The target is a winged helix-turn-helix domain-containing protein from Nitrospirota.

Target sequence: MKPRVSWDTLVRGNSEGRAMVDEQTIEDRIIETVSRSPGCLIEELALECPGLTWNQVFLAVDRLSRTGQLLLSRKGPGVYAVRVAAP

Starting nanobody, numbered sequentially along the chain: QLQLQESGPGLVKPSETLSLTCTVSGGSISNDDYVWGWIRQPPGKGLEWIGHILPSGMTLYNPSLENRVTISVDTSKNQFSLKLSSVTAADTAVYYCARSDEEGKSPGDFDVRGQGTLVTVSS

Predicted starting complex, target first:
Amino acid sequence: MKPRVSWDTLVRGNSEGRAMVDEQTIEDRIIETVSRSPGCLIEELALECPGLTWNQVFLAVDRLSRTGQLLLSRKGPGVYAVRVAAP
Amino acid sequence: QLQLQESGPGLVKPSETLSLTCTVSGGSISNDDYVWGWIRQPPGKGLEWIGHILPSGMTLYNPSLENRVTISVDTSKNQFSLKLSSVTAADTAVYYCARSDEEGKSPGDFDVRGQGTLVTVSS
Repeated sequence: MKPRVSWDTLVRGNSEGRAMVDEQTIEDRIIETVSRSPGCLIEELALECPGLTWNQVFLAVDRLSRTGQLLLSRKGPGVYAVRVAAP
Repeated sequence: QLQLQESGPGLVKPSETLSLTCTVSGGSISNDDYVWGWIRQPPGKGLEWIGHILPSGMTLYNPSLENRVTISVDTSKNQFSLKLSSVTAADTAVYYCARSDEEGKSPGDFDVRGQGTLVTVSS
């Protein structure tokens, strides 16, 4: 079983973001990243999006889930895998 | 003005469940722009993030605590809660409920907190 991402890694991993110029880029970036790694955990996704803050990733995943663009699968207490919903 | 107020028992026996409620006033817990969560500070130590909940009910927990933590939300009461099971003396701390926004760079980066409530785990 793959080790969970450590707290220290999460704290450091998103401190070096580049500026995002519009909100479509946030959601589009997350959909693109999830498409490349279907079933990744949300904390893994956060580390793969260096231009976004930790909260930006989680809030965007929540919005995309509620609009039906992402699907969440609960793998345990507070552990969610994400994939892009079928068109 | 947004205010967060912790409530719950200040004394919990070992092996039992610590249960706290945060009541939010001056704002809505259902606002999609915010994350709501719990942090704690053991005596003489640094802050430790416990977990947070999104308006949808999605939760994320500190991996070191995830087997013992449940955070839930009651939007009709504008409240969210913490349950921490199987407590020991190591869980003695000041517990804070808190809010964070999109600028939070890590799970423990909250921009508004309550005053905190001391919970002591003792026989």

All structures and binding changes described here are computed predictions, not measurements.

Leu60→Asn + Glu102→Gly + Lys105→Arg greatly weakens predicted binding. In the starting binder, CDR2 Leu60 rests against target Trp54 and Phe58, CDR3 Glu102 makes a backbone hydrogen bond to target Thr53, and Lys105 only grazes the surface. The variant cannot be placed reliably, so its contacts are unknown. A polar amide beside two aromatic rings or a more flexible CDR3 could each be costly. The starting design remains the running best.

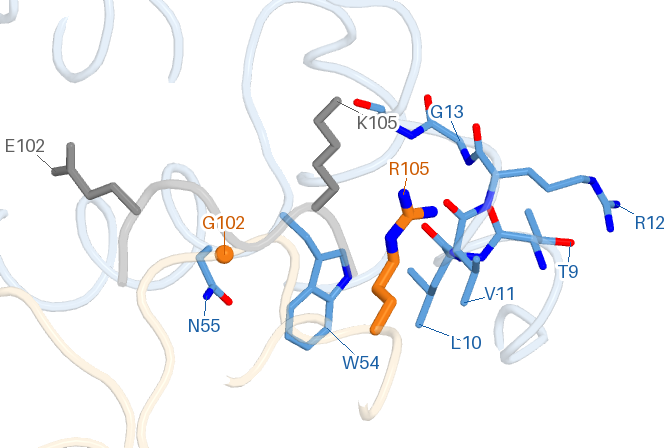
Lys105→Arg and Glu102→Gly laid onto the earlier pose near target Asn14, Trp54 and Asn55, with old side chains gray, new ones orange and target residues blue. Here and below, any dashes link polar atoms that lie close in one sampled model; the text follows the consensus of the predictions, so the two can differ.

Swapped into the running best, Asp101→Thr + Lys105→Arg does not appreciably alter predicted binding. Binder position 101 keeps its backbone hydrogen bond to target Asn55, which suggests that the aspartate side chain is dispensable there. Arg105 gains a hydrogen bond to the backbone of target Ser15, and binder Leu54 picks up target Leu59. These additions bring no clear benefit, and the pair is not kept.

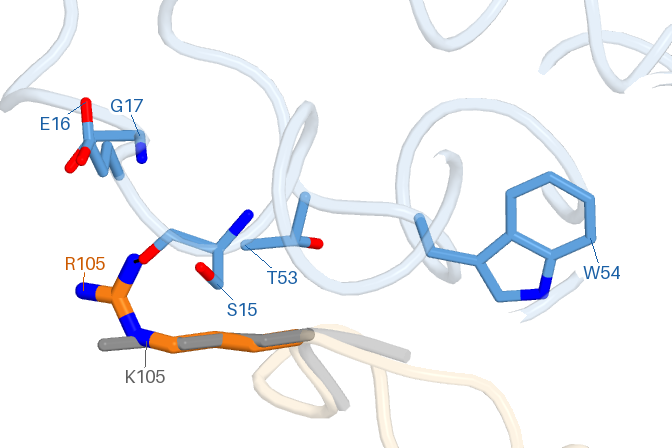
Lys105→Arg beside target Ser15, Glu16, Thr53 and Trp54.

The thing to know about Tyr34→Trp + Glu102→Leu + Pro107→Arg is that it weakens the modelled interaction. Beforehand, CDR1 Tyr34 just brushes target Leu59, Glu102 bonds to target Thr53, and CDR3 Pro107 lies against target Trp7 and Trp54. No dependable pose emerges for the variant. A long, charged arginine may fit poorly where the compact proline sat, but the other substitutions could equally be responsible.

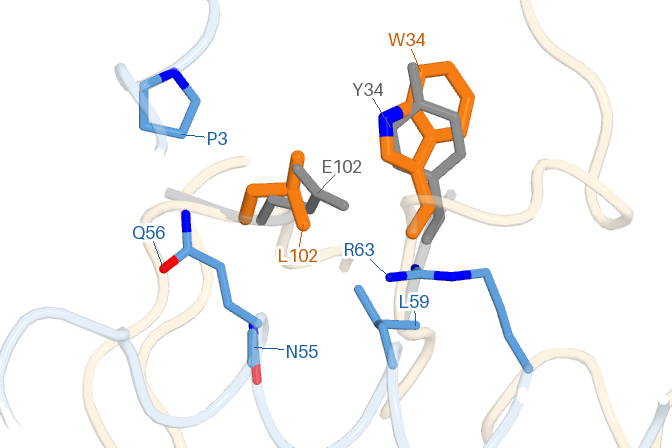
Glu102→Leu and Tyr34→Trp with target Asn55, Gln56, Leu59 and Arg63.

Gly104→Gln + Ser106→Arg, applied to this binder, is predicted to yield a looser complex. In the running best, Gly104 pairs backbone to backbone with target Asn55, and Ser106 sits against target Val11. Both substitutions put long side chains on a stretch of CDR3 that runs close to the target. Crowding is a plausible cause, though the variant's position is too uncertain to show it.

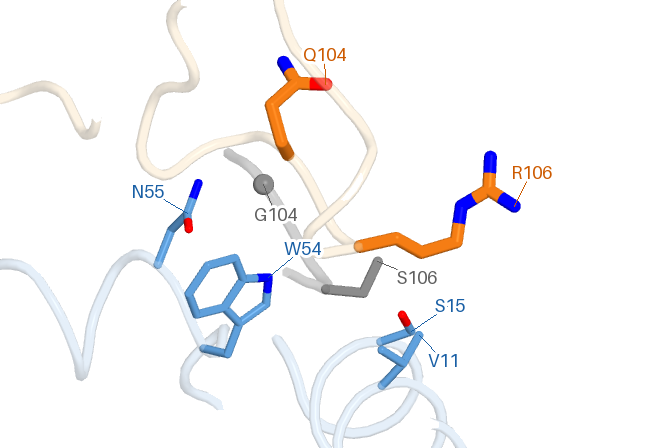
Gly104→Gln and Ser106→Arg with target Val11, Ser15, Trp54 and Asn55.

As a result of Glu102→Ile + Ser106→Arg, predicted affinity decreases. Again the binder has no reliable placement, leaving the fate of its contacts with target Thr53 and Val11 open. The pair removes a negative charge from CDR3 and adds a positive one where serine met a hydrophobic valine. Either change could hurt, and neither is carried forward.

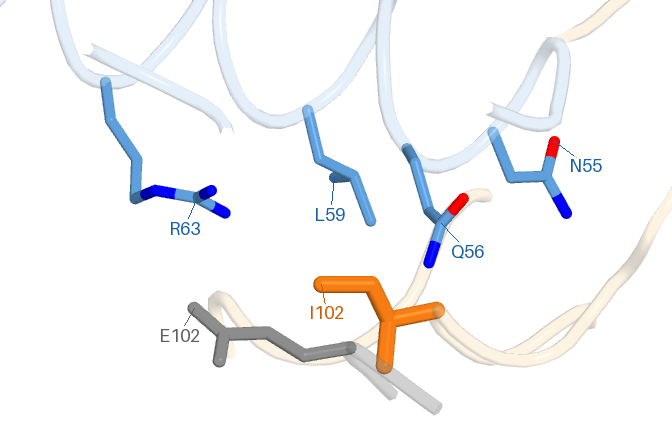
Glu102→Ile with target Asn55, Gln56, Leu59 and Arg63.

The effect of Thr59→Ala + Leu60→Gly + Lys105→Arg is improved target engagement in the prediction. Binder Ala59 retains the backbone hydrogen bond to target Tyr80. Gly60 gives up leucine's packing against target Trp54 and Phe58, and Arg105 only skims the surface. Binder Leu54 gains target Leu59, while Met58 loses target Ile42 and Gly104 loses its backbone pairing with target Asn55.

These contacts do not explain the gain, although less bulk may let CDR2 settle more comfortably. All three substitutions enter the running best.

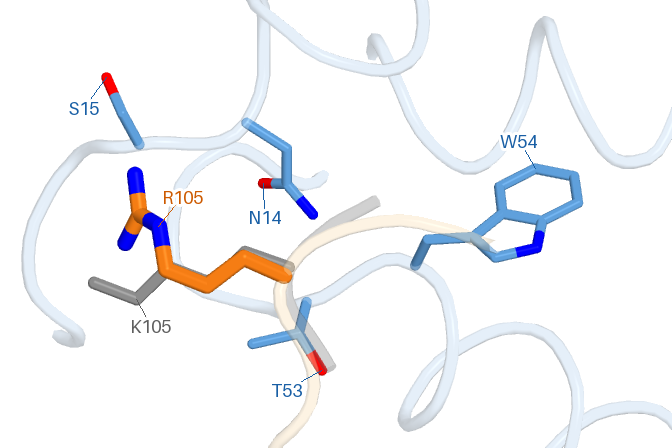
Lys105→Arg near target Asn14, Ser15, Thr53 and Trp54.

Leu54→Asn + Pro107→Trp weakens computed binding. Binder Leu54 lies across target Phe58, Leu59 and Asp62; asparagine keeps the first, loses the second and hydrogen bonds to the third. Binder Trp107 stays on target Trp54 but exchanges target Trp7 for Phe58. Elsewhere, binder Val35 gains target Phe58 and Met58 loses target Val61. The new hydrogen bond may be poor compensation for hydrophobic cover on this helix, or the bulky indole may shift the fit.

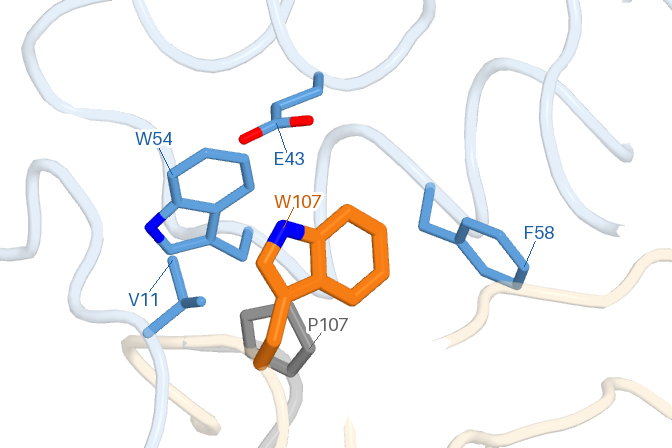
Pro107→Trp near target Val11, Glu43, Trp54 and Phe58, with the old binder laid onto the new pose.

Introduced into the running best, Asp32→Thr + Ser56→Leu + Ser106→Thr severely impairs predicted binding. Binder Asp32 forms a salt bridge with target Arg66, Ser56 hydrogen bonds to target Asp62, and Ser106 touches target Val11. The variant has no trustworthy pose. Chemically, threonine cannot supply the salt bridge and leucine has no hydroxyl to offer a carboxylate, so two polar links along one target helix are probably compromised together.

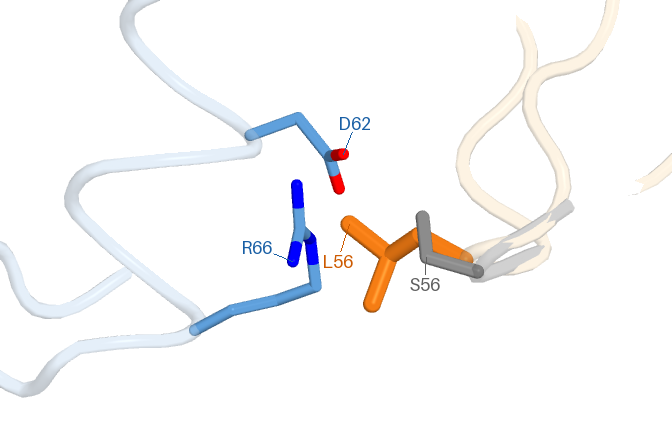
Ser56→Leu laid onto the earlier pose beside target Asp62 and Arg66.

The point about Leu54→Ile + Tyr61→Val is that it greatly weakens the predicted interaction. Binder Leu54 covers target Phe58, Leu59 and Asp62, while Tyr61 leans on the target loop at Pro77 and Gly78. Both replacements are hydrophobic, but they branch next to the backbone, and valine is much shorter than tyrosine. Shape and reach may therefore matter, though there is no reliable structure to confirm this.

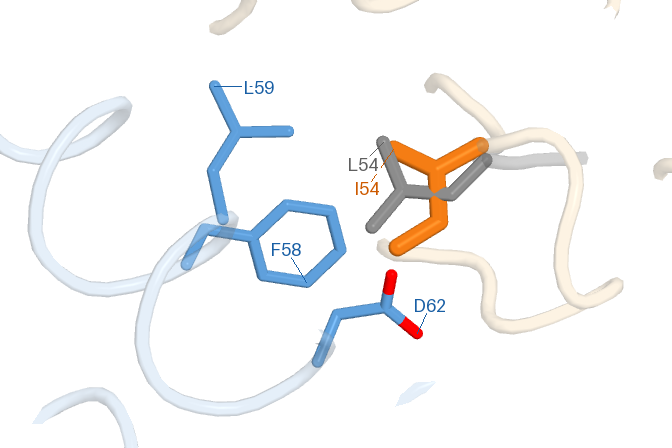
Leu54→Ile laid onto the earlier pose beside target Phe58, Leu59 and Asp62.

Tyr61→Asn + Arg105→Gln + Pro107→Phe yields what is expected to be a looser binder. Asn61 scarcely reaches target Pro77 and Gly78, where the tyrosine packed. Gln105 settles against target Thr53, and Phe107 keeps target Trp7 while losing Trp54. Reduced contact with the target loop is a reasonable suspect, since proline offers a largely nonpolar surface, but it cannot be separated from the CDR3 changes.

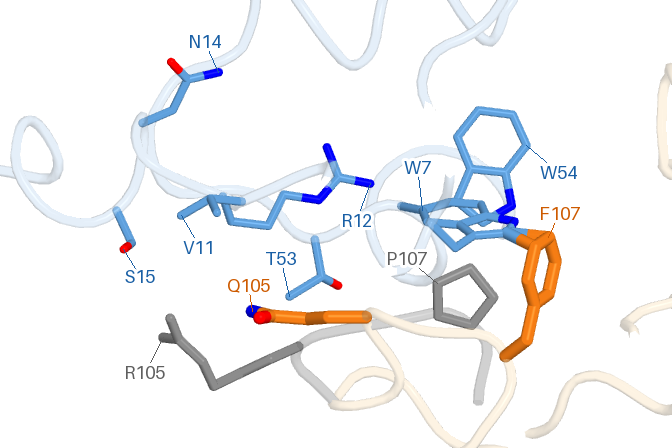
Arg105→Gln and Pro107→Phe with target Trp7, Val11, Thr53 and Trp54.

As a result of Asp32→Gln + Pro107→Tyr, predicted affinity increases greatly. Binder Gln32 replaces the salt bridge to target Arg66 with a hydrogen bond and packing, a combination that suits its longer, neutral side chain. Tyr107 lies against target Trp7 and gives up proline's contact with target Trp54.

Phenylalanine made the same contact in the preceding variant, so a ring against target Trp7 is no guarantee of improvement. The difference may lie in the tyrosine hydroxyl, in Gln32, or in that variant's other substitutions. Both Gln32 and Tyr107 join the running best.

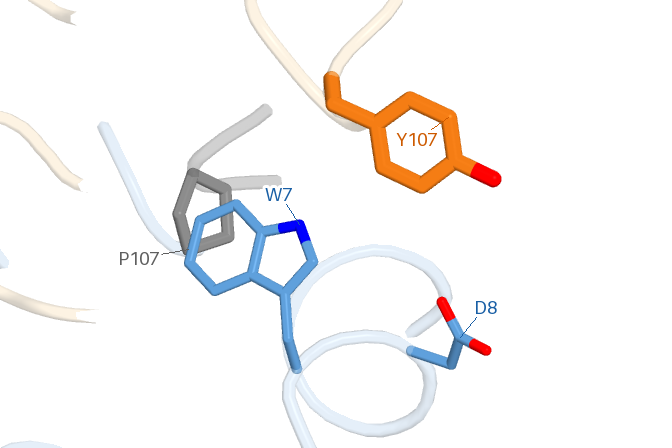
Pro107→Tyr beside target Trp7 and Asp8, with the old binder laid onto the new pose.

With Gly60→Phe + Glu102→Ile + Arg105→Lys, modelled engagement is sharply reduced relative to the running best. Binder Phe60 reaches target Ile42, Glu43, Phe58 and Tyr80, but binder His52 loses target Trp54, and Met58 loses target Phe58 and Val61. The ring appears to gain its contacts at its neighbours' expense.

In the running best, Glu102 now packs against target Gln56 and Leu59 and forms a salt bridge with target Arg63; isoleucine forfeits the latter two. New backbone hydrogen bonds from Lys105 to target Asn14 and Trp54, and from Gly104 to target Asn55, do not rescue the variant.

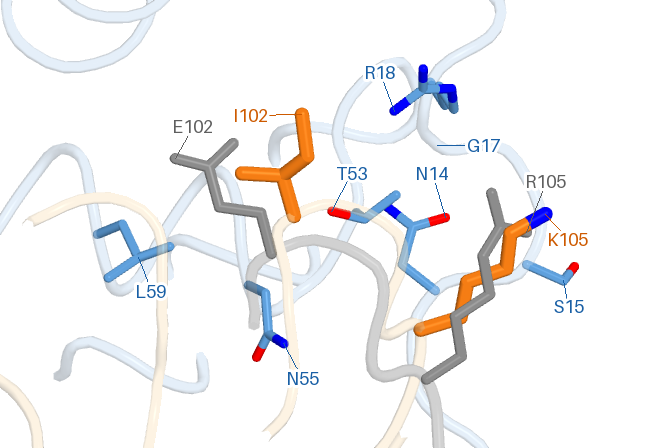
Arg105→Lys and Glu102→Ile with target Asn14, Arg18, Thr53, Asn55 and Leu59.

Asp101→Thr + Glu102→Val + Glu103→Thr weakens predicted binding. Thr101 preserves the backbone bond to target Asn55, and Glu103 has little contact to lose. Val102 retains only target Leu59, shedding the links to target Thr53, Gln56 and Arg63. Binder Asp33 also comes near the like-charged target Glu23. Since threonine at 101 was tolerated earlier, the losses at 102, including the salt bridge, are the likelier cause.

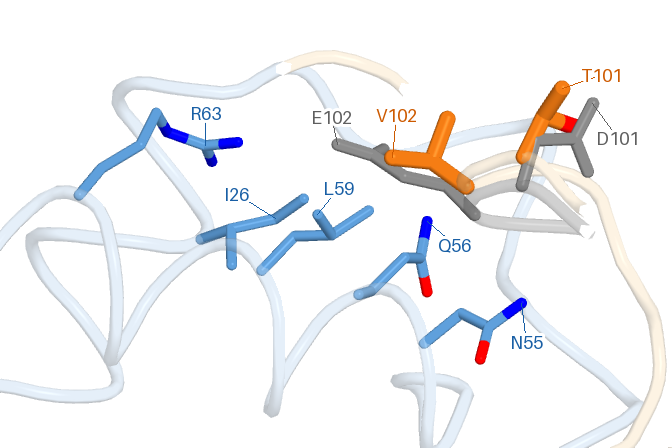
Glu102→Val and Asp101→Thr with target Ile26, Asn55, Gln56, Leu59 and Arg63.

Swapped into the running best, Tyr61→Asn + Ser100→Gly + Asp101→Ile strongly impairs computed binding. Asn61 again makes only glancing contact with target Pro77 and Gly78. Gly100 loses serine's hydrogen bond to target Asn55, although Ile101 maintains its backbone bond to that residue. Loosening CDR2 and CDR3 at once may account for the size of the drop.

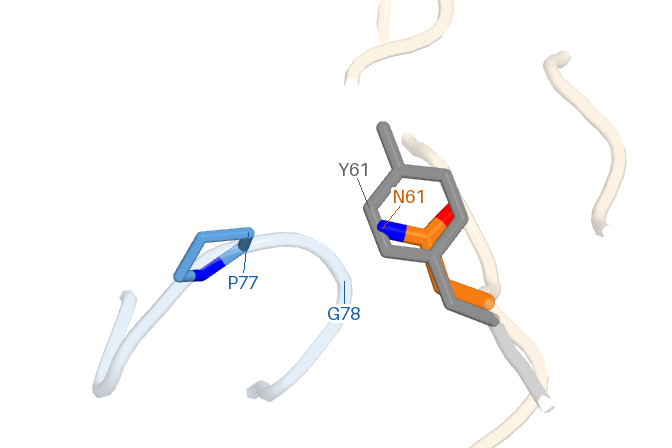
Tyr61→Asn beside target Pro77 and Gly78.

The thing to know about Leu54→Phe + Tyr107→Trp is that it greatly weakens the modelled interaction. Both substitutions enlarge binder side chains that are already in contact, Leu54 with target Phe58, Leu59 and Asp62, and Tyr107 with target Trp7. The variant finds no convincing pose, so overpacking is only an inference. Leu54 has now been exchanged for polar, isomeric and aromatic residues without benefit, always alongside another substitution.

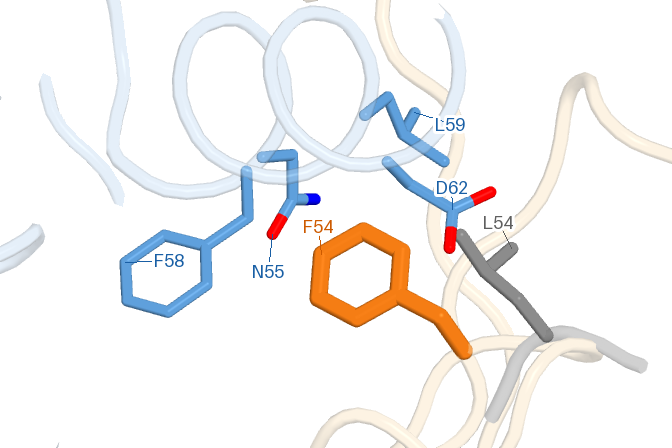
Leu54→Phe with target Asn55, Phe58, Leu59 and Asp62.

Gln32→Gly + Ala59→Pro + Tyr107→Pro, applied to this binder, yields a far looser predicted complex. Glycine removes the side chain that engages target Arg66, and the reversion at 107 takes the aromatic ring away from target Trp7. Proline at 59 lacks an amide hydrogen and restricts the backbone, which could disrupt the hydrogen bond to target Tyr80. The variant's placement is too uncertain to distinguish these possibilities.

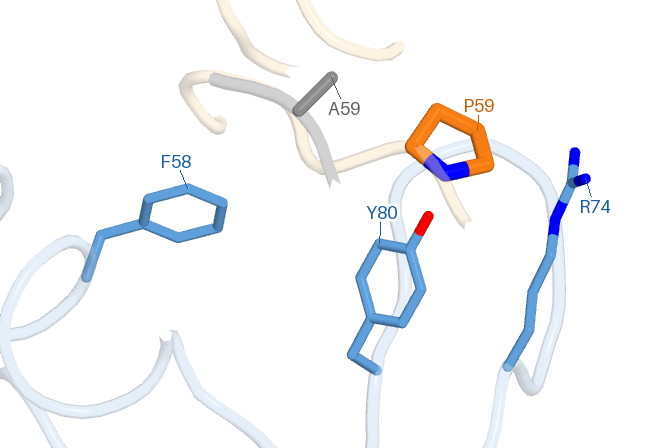
Ala59→Pro with target Phe58, Arg74 and Tyr80.

As a result of His52→Met + Tyr61→Leu + Arg105→Tyr, expected affinity increases. Binder Met52 keeps histidine's contacts with target Trp54 and Phe58 and adds target Trp7, plausibly because a flexible, nonpolar chain fits well among aromatic rings. Leu61 preserves the packing against target Pro77 and Gly78, so that contact does not require a ring.

Tyr105 extends from target Thr53 to Ser15 and Arg18, offering a broad, neutral face beside a positive residue. Binder Gly104 also gains a backbone hydrogen bond to target Asn55. The three substitutions share the credit and pass into the running best.

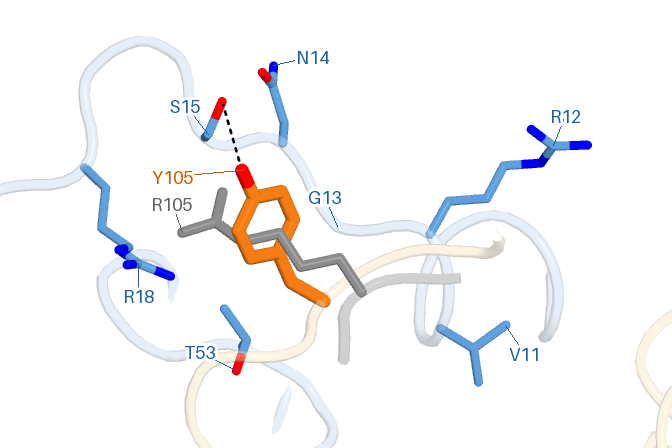
Arg105→Tyr with target Asn14, Ser15, Arg18 and Thr53.

The effect of Gln32→Tyr + Val35→Phe is reduced target engagement in the prediction. Tyr32 still lies against target Arg66 but no longer hydrogen bonds to it. Phe35 broadens valine's contact with target Leu59 to include Asn55 and Phe58. Meanwhile, binder Met52 loses target Phe58 and Tyr107 gains target Trp54. The missing hydrogen bond or the rearranged packing may outweigh the added surface, and the pair is not kept.

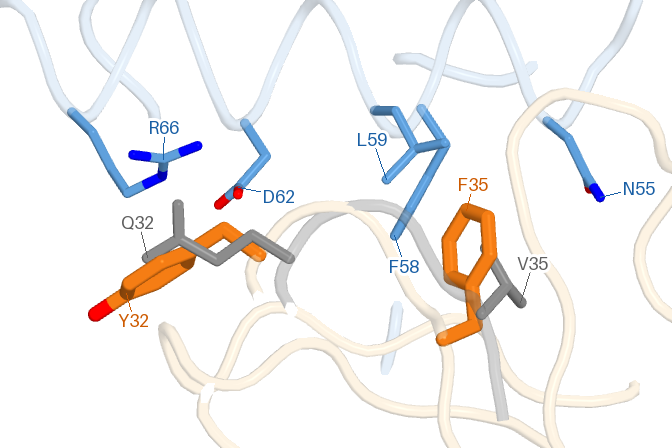
Val35→Phe and Gln32→Tyr with target Asn55, Phe58, Leu59 and Arg66.

Val35→Met + Leu61→Met + Gly104→His has essentially no effect on predicted binding. Met35 reaches target Asn55 and Phe58 as well as Leu59, whereas Met61 makes only faint contact with target Pro77 and Gly78. His104 keeps the backbone bond to target Asn55, so glycine is not essential to it. Binder Ser106 and Tyr107 gain target Val11 and Trp7, respectively. Gains and losses may cancel, and the running best is unchanged.

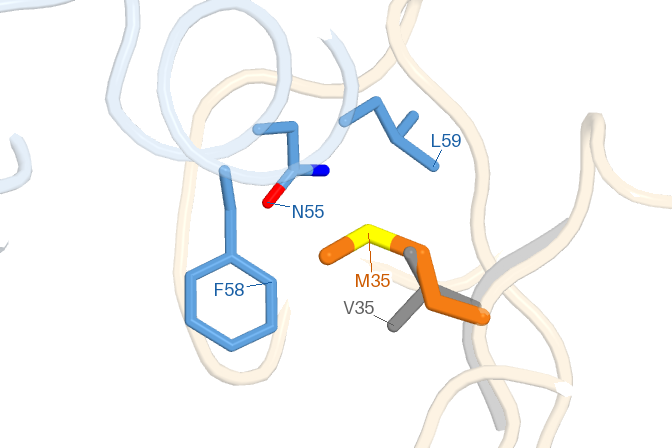
Val35→Met beside target Asn55, Phe58 and Leu59.

The best design overall carries Asp32→Gln + His52→Met + Thr59→Ala + Leu60→Gly + Tyr61→Leu + Lys105→Tyr + Pro107→Tyr. It is predicted to bind far better than the start, and its interface is modelled with confidence.

Final sequence: QLQLQESGPGLVKPSETLSLTCTVSGGSISNQDYVWGWIRQPPGKGLEWIGMILPSGMAGLNPSLENRVTISVDTSKNQFSLKLSSVTAADTAVYYCARSDEEGYSYGDFDVRGQGTLVTVSS

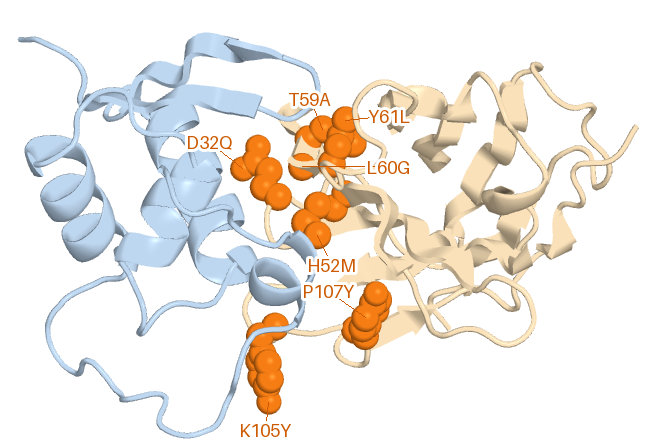
The final complex, with the target pale blue, the binder pale orange and side chains that differ from the start shown as orange spheres.

The predictions favor a binder that covers target Trp7, Trp54, Phe58 and Leu59 with moderately sized hydrophobic side chains. Binder Val35, Met52 and Leu54 do this, helped by framework Trp49, Asn62 and Pro63 around target Trp7. Binder Met58 extends the packing to target Ile42, Val61, Leu72 and Tyr80. Beside it, the favored arrangement is a backbone at 59 free to bond with target Tyr80, glycine at 60, and a side chain such as leucine or tyrosine at 61 that reaches target Pro77 and Gly78.

Around this core, the predictions favor specific polar partners: binder Gln32 for target Arg66, Ser56 for target Asp62, Glu102 for target Arg63, and Ser100 for target Asn55. Binder positions 101 and 104 hold that same asparagine through backbone bonds and tolerate some side-chain variation. Tyrosines suit binder positions 105 and 107, which in the final model lie against target Arg18 and Arg12, respectively.

The predictions argue against replacing binder Leu54 or Glu102, removing the hydroxyls at 56 and 100, or shortening position 61 to valine or asparagine. Proline at 59, asparagine or phenylalanine at 60, arginine at 106, and tryptophan or arginine at 107 likewise appear only in variants with weaker predicted binding. Every variant combines substitutions, so each of these single-position preferences remains an inference.